The nanobody covered a largely helical surface of its target, a DUF2018 domain-containing protein from Helicobacter. Exposed leucine, alanine and isoleucine side chains lay among acidic residues, with a loop along one edge. All structures and outcomes below were predicted computationally, and none was tested in the laboratory.

Target sequence: MKQKIDDIELEELALEIIDMLGVALHFAGVKPENIQKAIDAYLEEIDTIDEDKPYGQKEMIEVIERLRTKKSFLFQ

Starting nanobody: EVQLVESGGGQVETGGSLRLSCQASGSTSSIVLTAWFRQRPGKEREFVATIIRVTRTTTYGSSVKGRFTISRDNAKSTVYLQMNSLKPEDTAVYYCYARTIYGGSWGQGTQVTVSS

Backbone model:
Amino acid sequence: MKQKIDDIELEELALEIIDMLGVALHFAGVKPENIQKAIDAYLEEIDTIDEDKPYGQKEMIEVIERLRTKKSFLFQ
Amino acid sequence: EVQLVESGGGQVETGGSLRLSCQASGSTSSIVLTAWFRQRPGKEREFVATIIRVTRTTTYGSSVKGRFTISRDNAKSTVYLQMNSLKPEDTAVYYCYARTIYGGSWGQGTQVTVSS
């Protein structure tokens, strides 16, 4: 395999992940001015999830729903 | 901002094992991914492994796949690199890298030396 991963590719990957999270939060109802705050809150919340359990789309949706309850001021 | 401290380096015989630790402090909840890079003597820094916190996905460099395992302990804000079946070619300074939503941070590095 000739393709190499470097820190620039990891930066791009991280930015893409954050952008997609922002899009998901937008459609979940987060106010435009609160998207960055909601991203921060999401990242804090995922540390409470059991490391031993599967973590996929369903669990990510549950995190966003917990934010809707805990931090309703972020949402429309 | 995030500070990273690597530990667990040292000298080991060919075929041996070591576990590196990367302890993060500061704004650790902002970390999106953590990675290990290494710099072998006379070579450019090269990718070893990464773990993506948001998706829990791991990826490895081709030269270490099957021998190295990256993992994370969320409670300790620590990322590990388990290195098995070590070869002299794995001799390098190993660096921890964390990418946060605000920018990237590097550790100071830890030396791994694999002897024949």

Residues are numbered sequentially along each chain, without an antibody numbering scheme. Every change was made in the binder, and each trial was built on and compared with the current lead, initially the starting design.

In trial 1, predicted binding with A35L and V54M held about level. In CDR1, L35 reached target D7, while in CDR2, M54 extended the valine's contact with target I17 to L21 and Y42. Binder V32 and F37 lost some packing, which may have offset these gains. Neither change was kept.

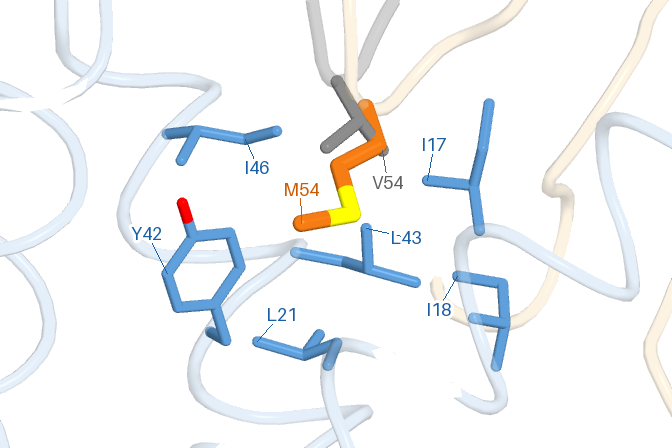
V54M near target I17, L21 and Y42, with the old side chain gray, the new one orange and target residues blue. In every panel, a dashed line is a polar contact in that particular model; the text counts only contacts that most of the models share.

Trial 2 carried V32S and T59N, and was predicted to bind far less well than the current lead. It could not be placed reliably on the target. V32 in CDR1 had rested on target A14 and I18, whereas T59 in CDR2 only grazed target I5. A polar serine on that nonpolar patch was the likelier cause, though it was not tested alone.

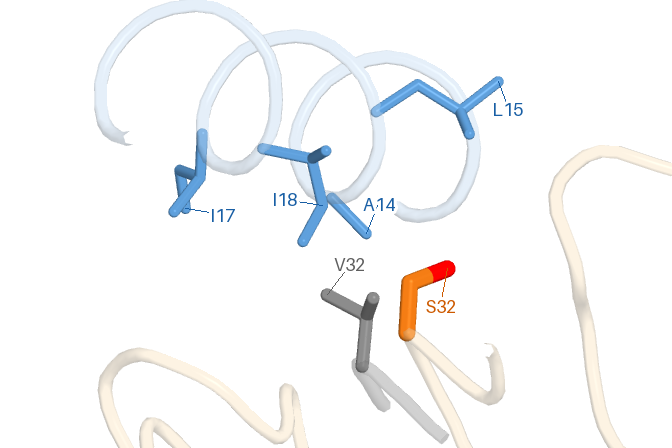
V32S near target A14, I17 and I18.

In trial 3, V54A with I101L made little difference to predicted binding. The short alanine only brushed target I17 and its neighbours, but binder T55 picked up packing on I17. In CDR3, leucine met target I18 just as isoleucine had. The lead was unchanged.

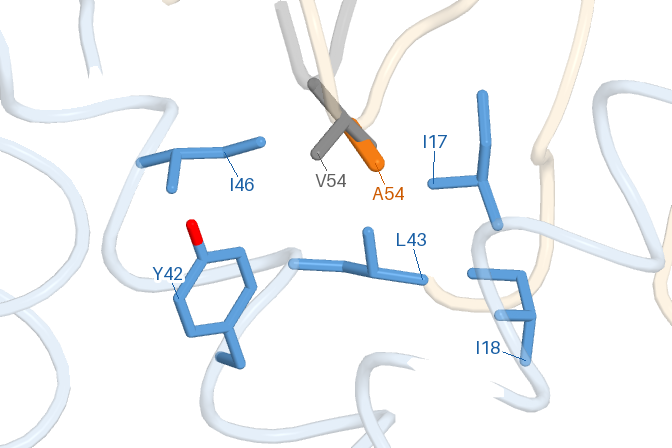
V54A near target I17, Y42 and L43.

Modelled binding with R53H, in trial 4, stayed about the same. The CDR2 arginine had formed a salt bridge with target D47, hydrogen-bonded to the L43 backbone and packed against I46. Histidine kept only a faint touch on I46, and the contacts did not explain why this cost so little. Arginine remained.

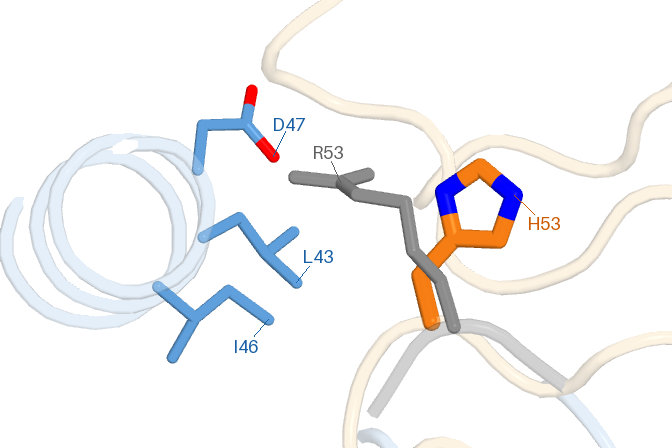
R53H near target L43, I46 and D47.

The binder carrying L33W, in trial 5, fell far short of the current lead in predicted binding. No dependable binding arrangement emerged. The CDR1 leucine had sat against target L10 and A14, where the much larger indole ring probably lacked room.

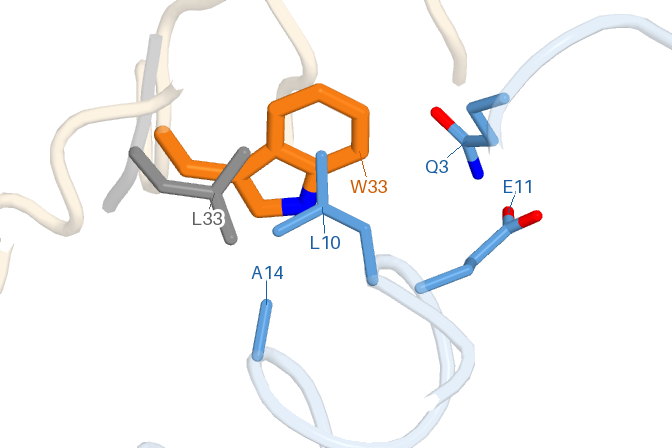
L33W near target L10, E11 and A14.

In trial 6, S30K was predicted to strengthen binding. The CDR1 serine had hardly reached target L43, whereas the long, positively charged lysine formed a salt bridge with target D40. That pairing plausibly helped, despite small packing losses at binder F47 and R99. This design became the current lead.

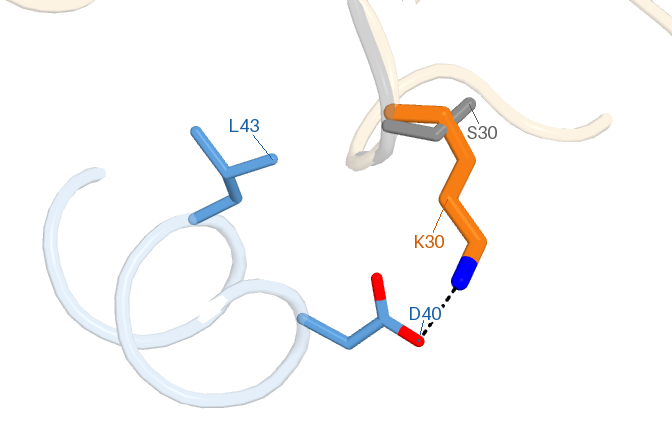
S30K near target D40 and L43.

Predicted binding with R53K and I101T improved in trial 7. Binder K53 retained the arginine's interactions and added packing on target L43 and D47, perhaps because its slimmer tip settled closer to the helix. T101 still met target I18, and binder R99 regained contact with target A14. The credit could not be divided, and both changes were carried forward.

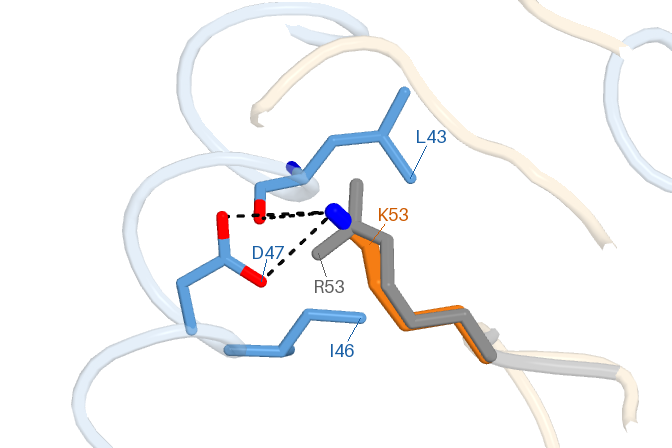
R53K near target L43, I46 and D47.

Trial 8 carried K30G and roughly matched the current lead in computed binding. Glycine gave up the salt bridge with target D40 and merely skimmed L43. The bridge therefore seemed dispensable here, and charge alone was an incomplete explanation for lysine's earlier gain. K30 stayed.

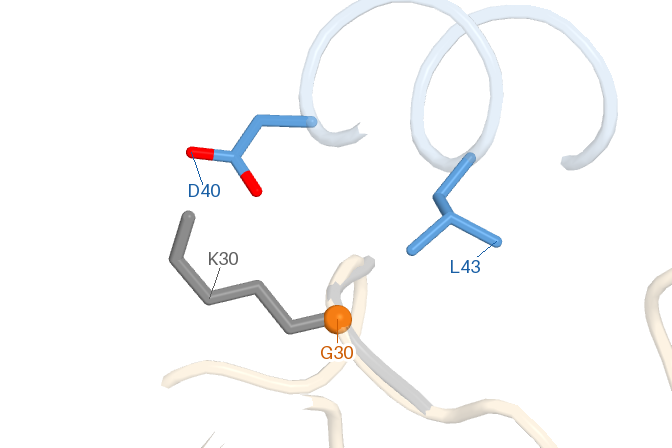
K30G near target D40 and L43.

In trial 9, K53R with V54I weakened predicted binding. Arginine kept the bridge to target D47 but lacked lysine's extra packing, while I54 added a contact with target L43. Binder S29 and R56 also lost packing. The result was consistent with a preference for lysine over arginine, although V54I may have contributed.

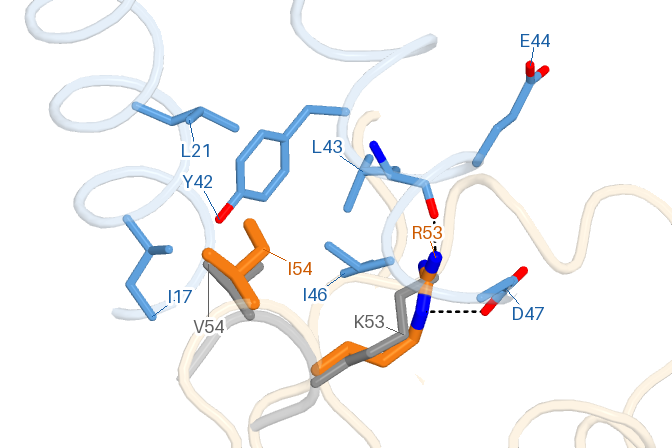
V54I and K53R near target I17, L43, I46 and D47.

Modelled binding with K30S and I52G worsened in trial 10. S30 lost the bridge to target D40, and glycine in CDR2 removed I52's packing on target L13 and I17. Binder K53 and R72 also lost contacts with target D47. Serine had already fared worse than lysine at position 30, so the cost of I52G itself was uncertain.

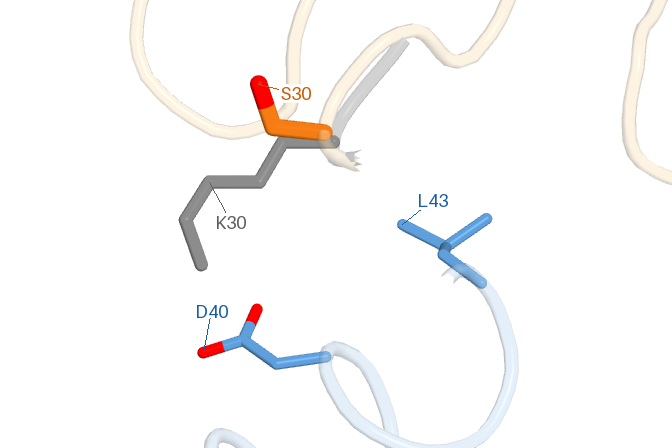
K30S near target D40 and L43.

The binder carrying I31Y and V32L, in trial 11, was predicted to be far weaker than the current lead. In CDR1, Y31 was still only marginally in touch with target L43, and L32 still lay on A14 and I18. Binder R56 shifted its backbone hydrogen bonds from target E51 and K53 to I46 and I49. The added bulk may have displaced the binder, but the contacts did not clearly account for so large a drop.

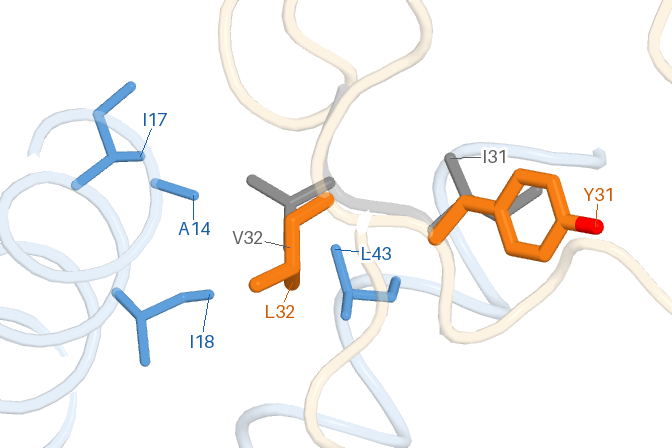
V32L and I31Y near target A14, I18 and L43.

In trial 12, R56G with T57A made predicted binding weaker. R56 in CDR2 had hydrogen-bonded to the backbone of target D50, E51 and K53 and packed on E51 and Y55. Glycine left only a light touch on Y55. Position 57 had no stable target contact either way, which pointed to the lost arginine, a side chain well suited to binding several backbone carbonyls at once.

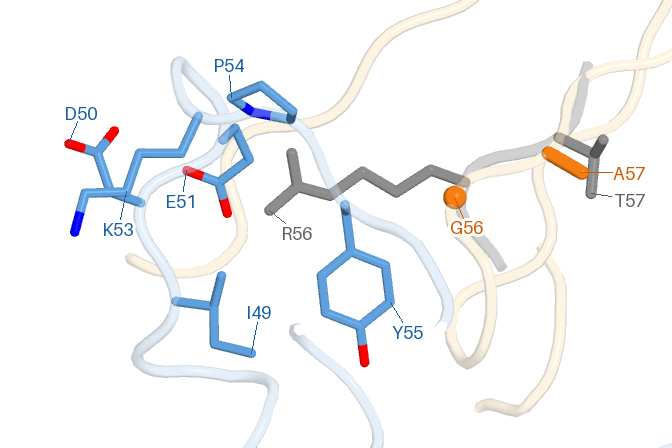
R56G and T57A near target D50, E51, K53 and Y55.

Computed binding with R99V and G104K, both in CDR3, improved in trial 13. Valine preserved the arginine's packing on target E11 and A14 but gave up its salt bridge with E11. K104 took over that bridge from a position that had made no lasting contact, and binder Y97 gained a hydrogen bond to the backbone of target D7. Splitting packing and charge between two residues may have allowed a better fit. Neither change was tested alone, and both entered the current lead.

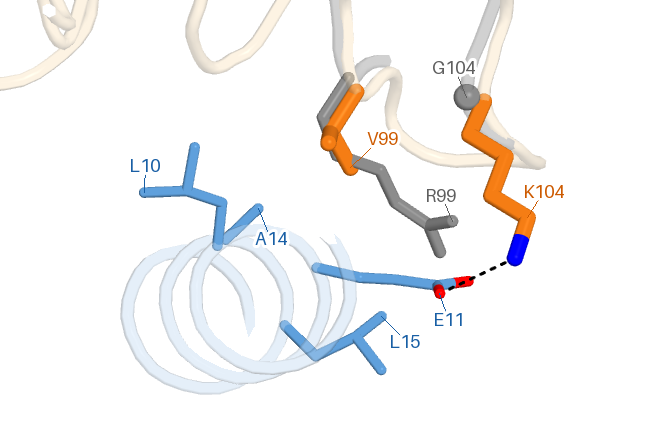
R99V and G104K near target E11 and A14.

Trial 14 carried K53Y and trailed the current lead in predicted binding. Lysine had packed on target I46 and D47 and paired with D47's charge, while tyrosine scarcely reached I46. The rigid, neutral ring apparently could not reproduce lysine's close fit.

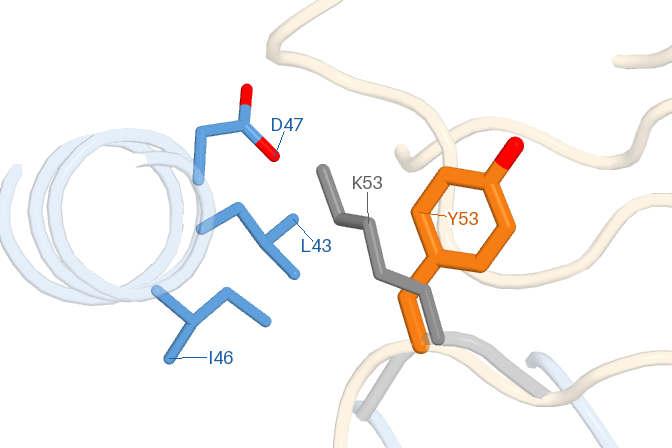
K53Y near target L43, I46 and D47.

In trial 15, Y97R was predicted to weaken binding. Arginine gained a salt bridge with target D7, but sacrificed the CDR3 tyrosine's packing on D7 and L10 and its hydrogen bond to the D7 backbone. Binder V99 and W106 also lost packing. The aromatic ring seemed to be worth more here than a complementary charge.

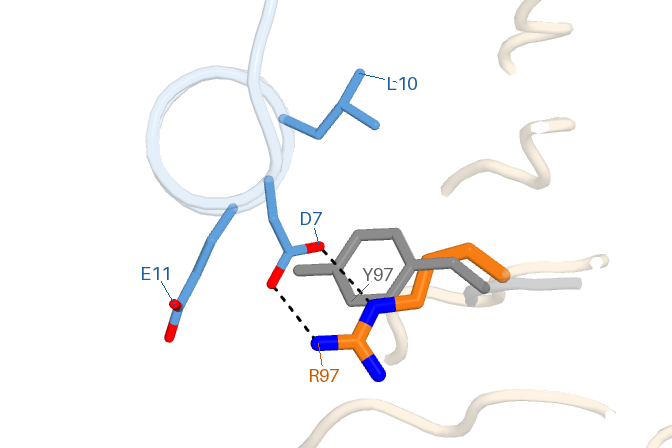
Y97R near target D7, L10 and E11.

Predicted binding with S29R and V32I declined in trial 16. In CDR1, R29 added a salt bridge to the existing contact with target E44, and I32 remained on A14 and I18. However, binder T101 came away from target I18, and R56 traded a backbone hydrogen bond at target E51 for one at I49. Crowding at position 32 was a possible, unproven cause.

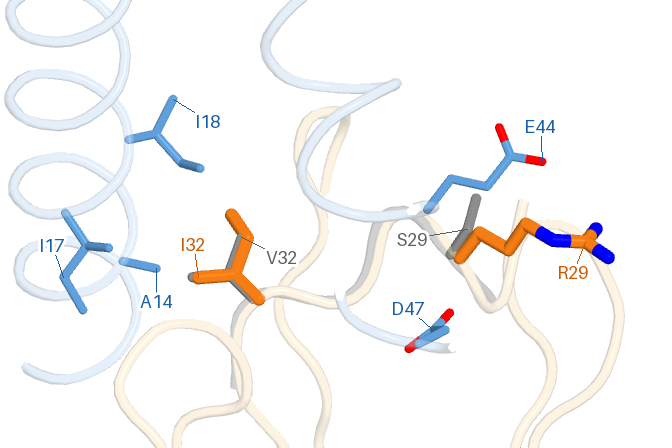
V32I and S29R near target A14, I18 and E44.

The binder carrying I52D and R56E, in trial 17, was expected to bind less well than the current lead. D52 still met target I17, now placing a charge against a nonpolar side chain. E56 kept contact with target Y55 but could not donate arginine's hydrogen bonds to the loop backbone. Binder R72 also lost its bridge to target D47. Either new negative charge could have been unfavorable on this acidic target.

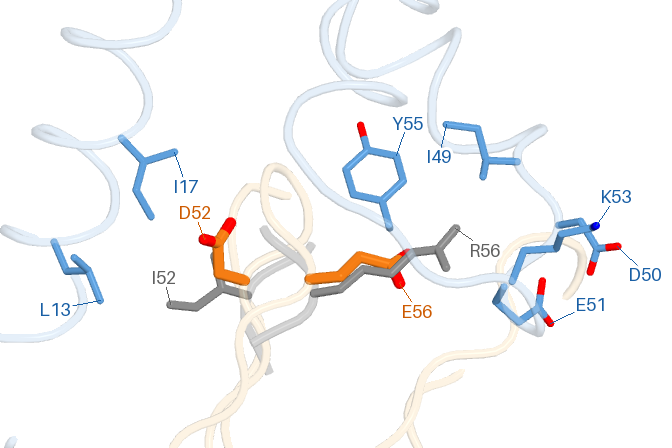
R56E and I52D near target I17, D50, E51 and Y55.

In trial 18, S29T with K53N reduced predicted binding. Threonine met target E44 as serine had, whereas the short, neutral asparagine lost the bridge to target D47 and most of the contact with I46. Losing lysine was the more likely cause, in keeping with K53Y.

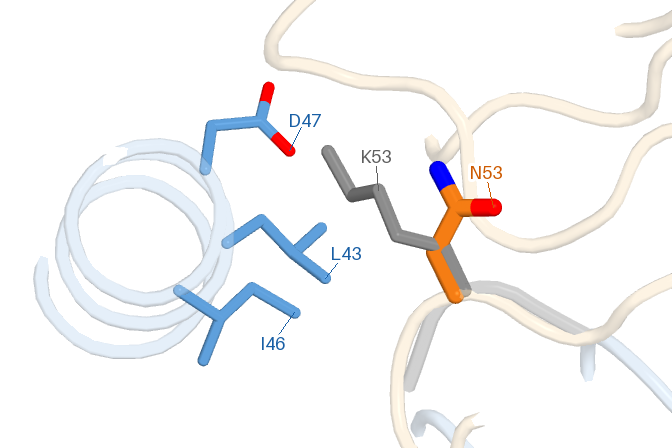
K53N near target L43, I46 and D47.

The best design overall came from trial 13 and combined S30K, R53K, R99V, I101T and G104K. It was predicted to bind far better than the starting nanobody, with a confidently modelled interface.

Final nanobody: EVQLVESGGGQVETGGSLRLSCQASGSTSKIVLTAWFRQRPGKEREFVATIIKVTRTTTYGSSVKGRFTISRDNAKSTVYLQMNSLKPEDTAVYYCYAVTTYGKSWGQGTQVTVSS

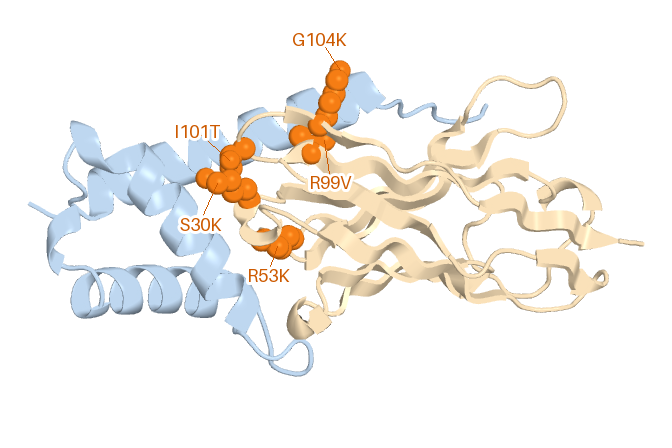
The final complex, with the target pale blue, the binder pale orange and side chains that differ from the start as orange spheres.

The predictions favored modestly sized nonpolar side chains over target L10, A14, I17 and I18, supplied by binder V32, L33 and I52. Tryptophan at 33 fared very poorly, and every design that replaced V32 lost ground, although each carried a second change. Binder Y97 covered target D7 and L10, supported by framework F37, F47 and W106. Positions 54 and 101 appeared more tolerant.

Around this patch, the predictions favored binder K53 against target I46 and D47, R56 along the backbone of the target's D50 to K53 loop, and K104 with V99 at target E11. Lysine at binder position 30 reached target D40 and did better than serine, though glycine served about as well. The modelled results argued against extra bulk at binder positions 31 to 33, against glycine or acidic replacements at 52 and 56, and against trading established packing for a new salt bridge.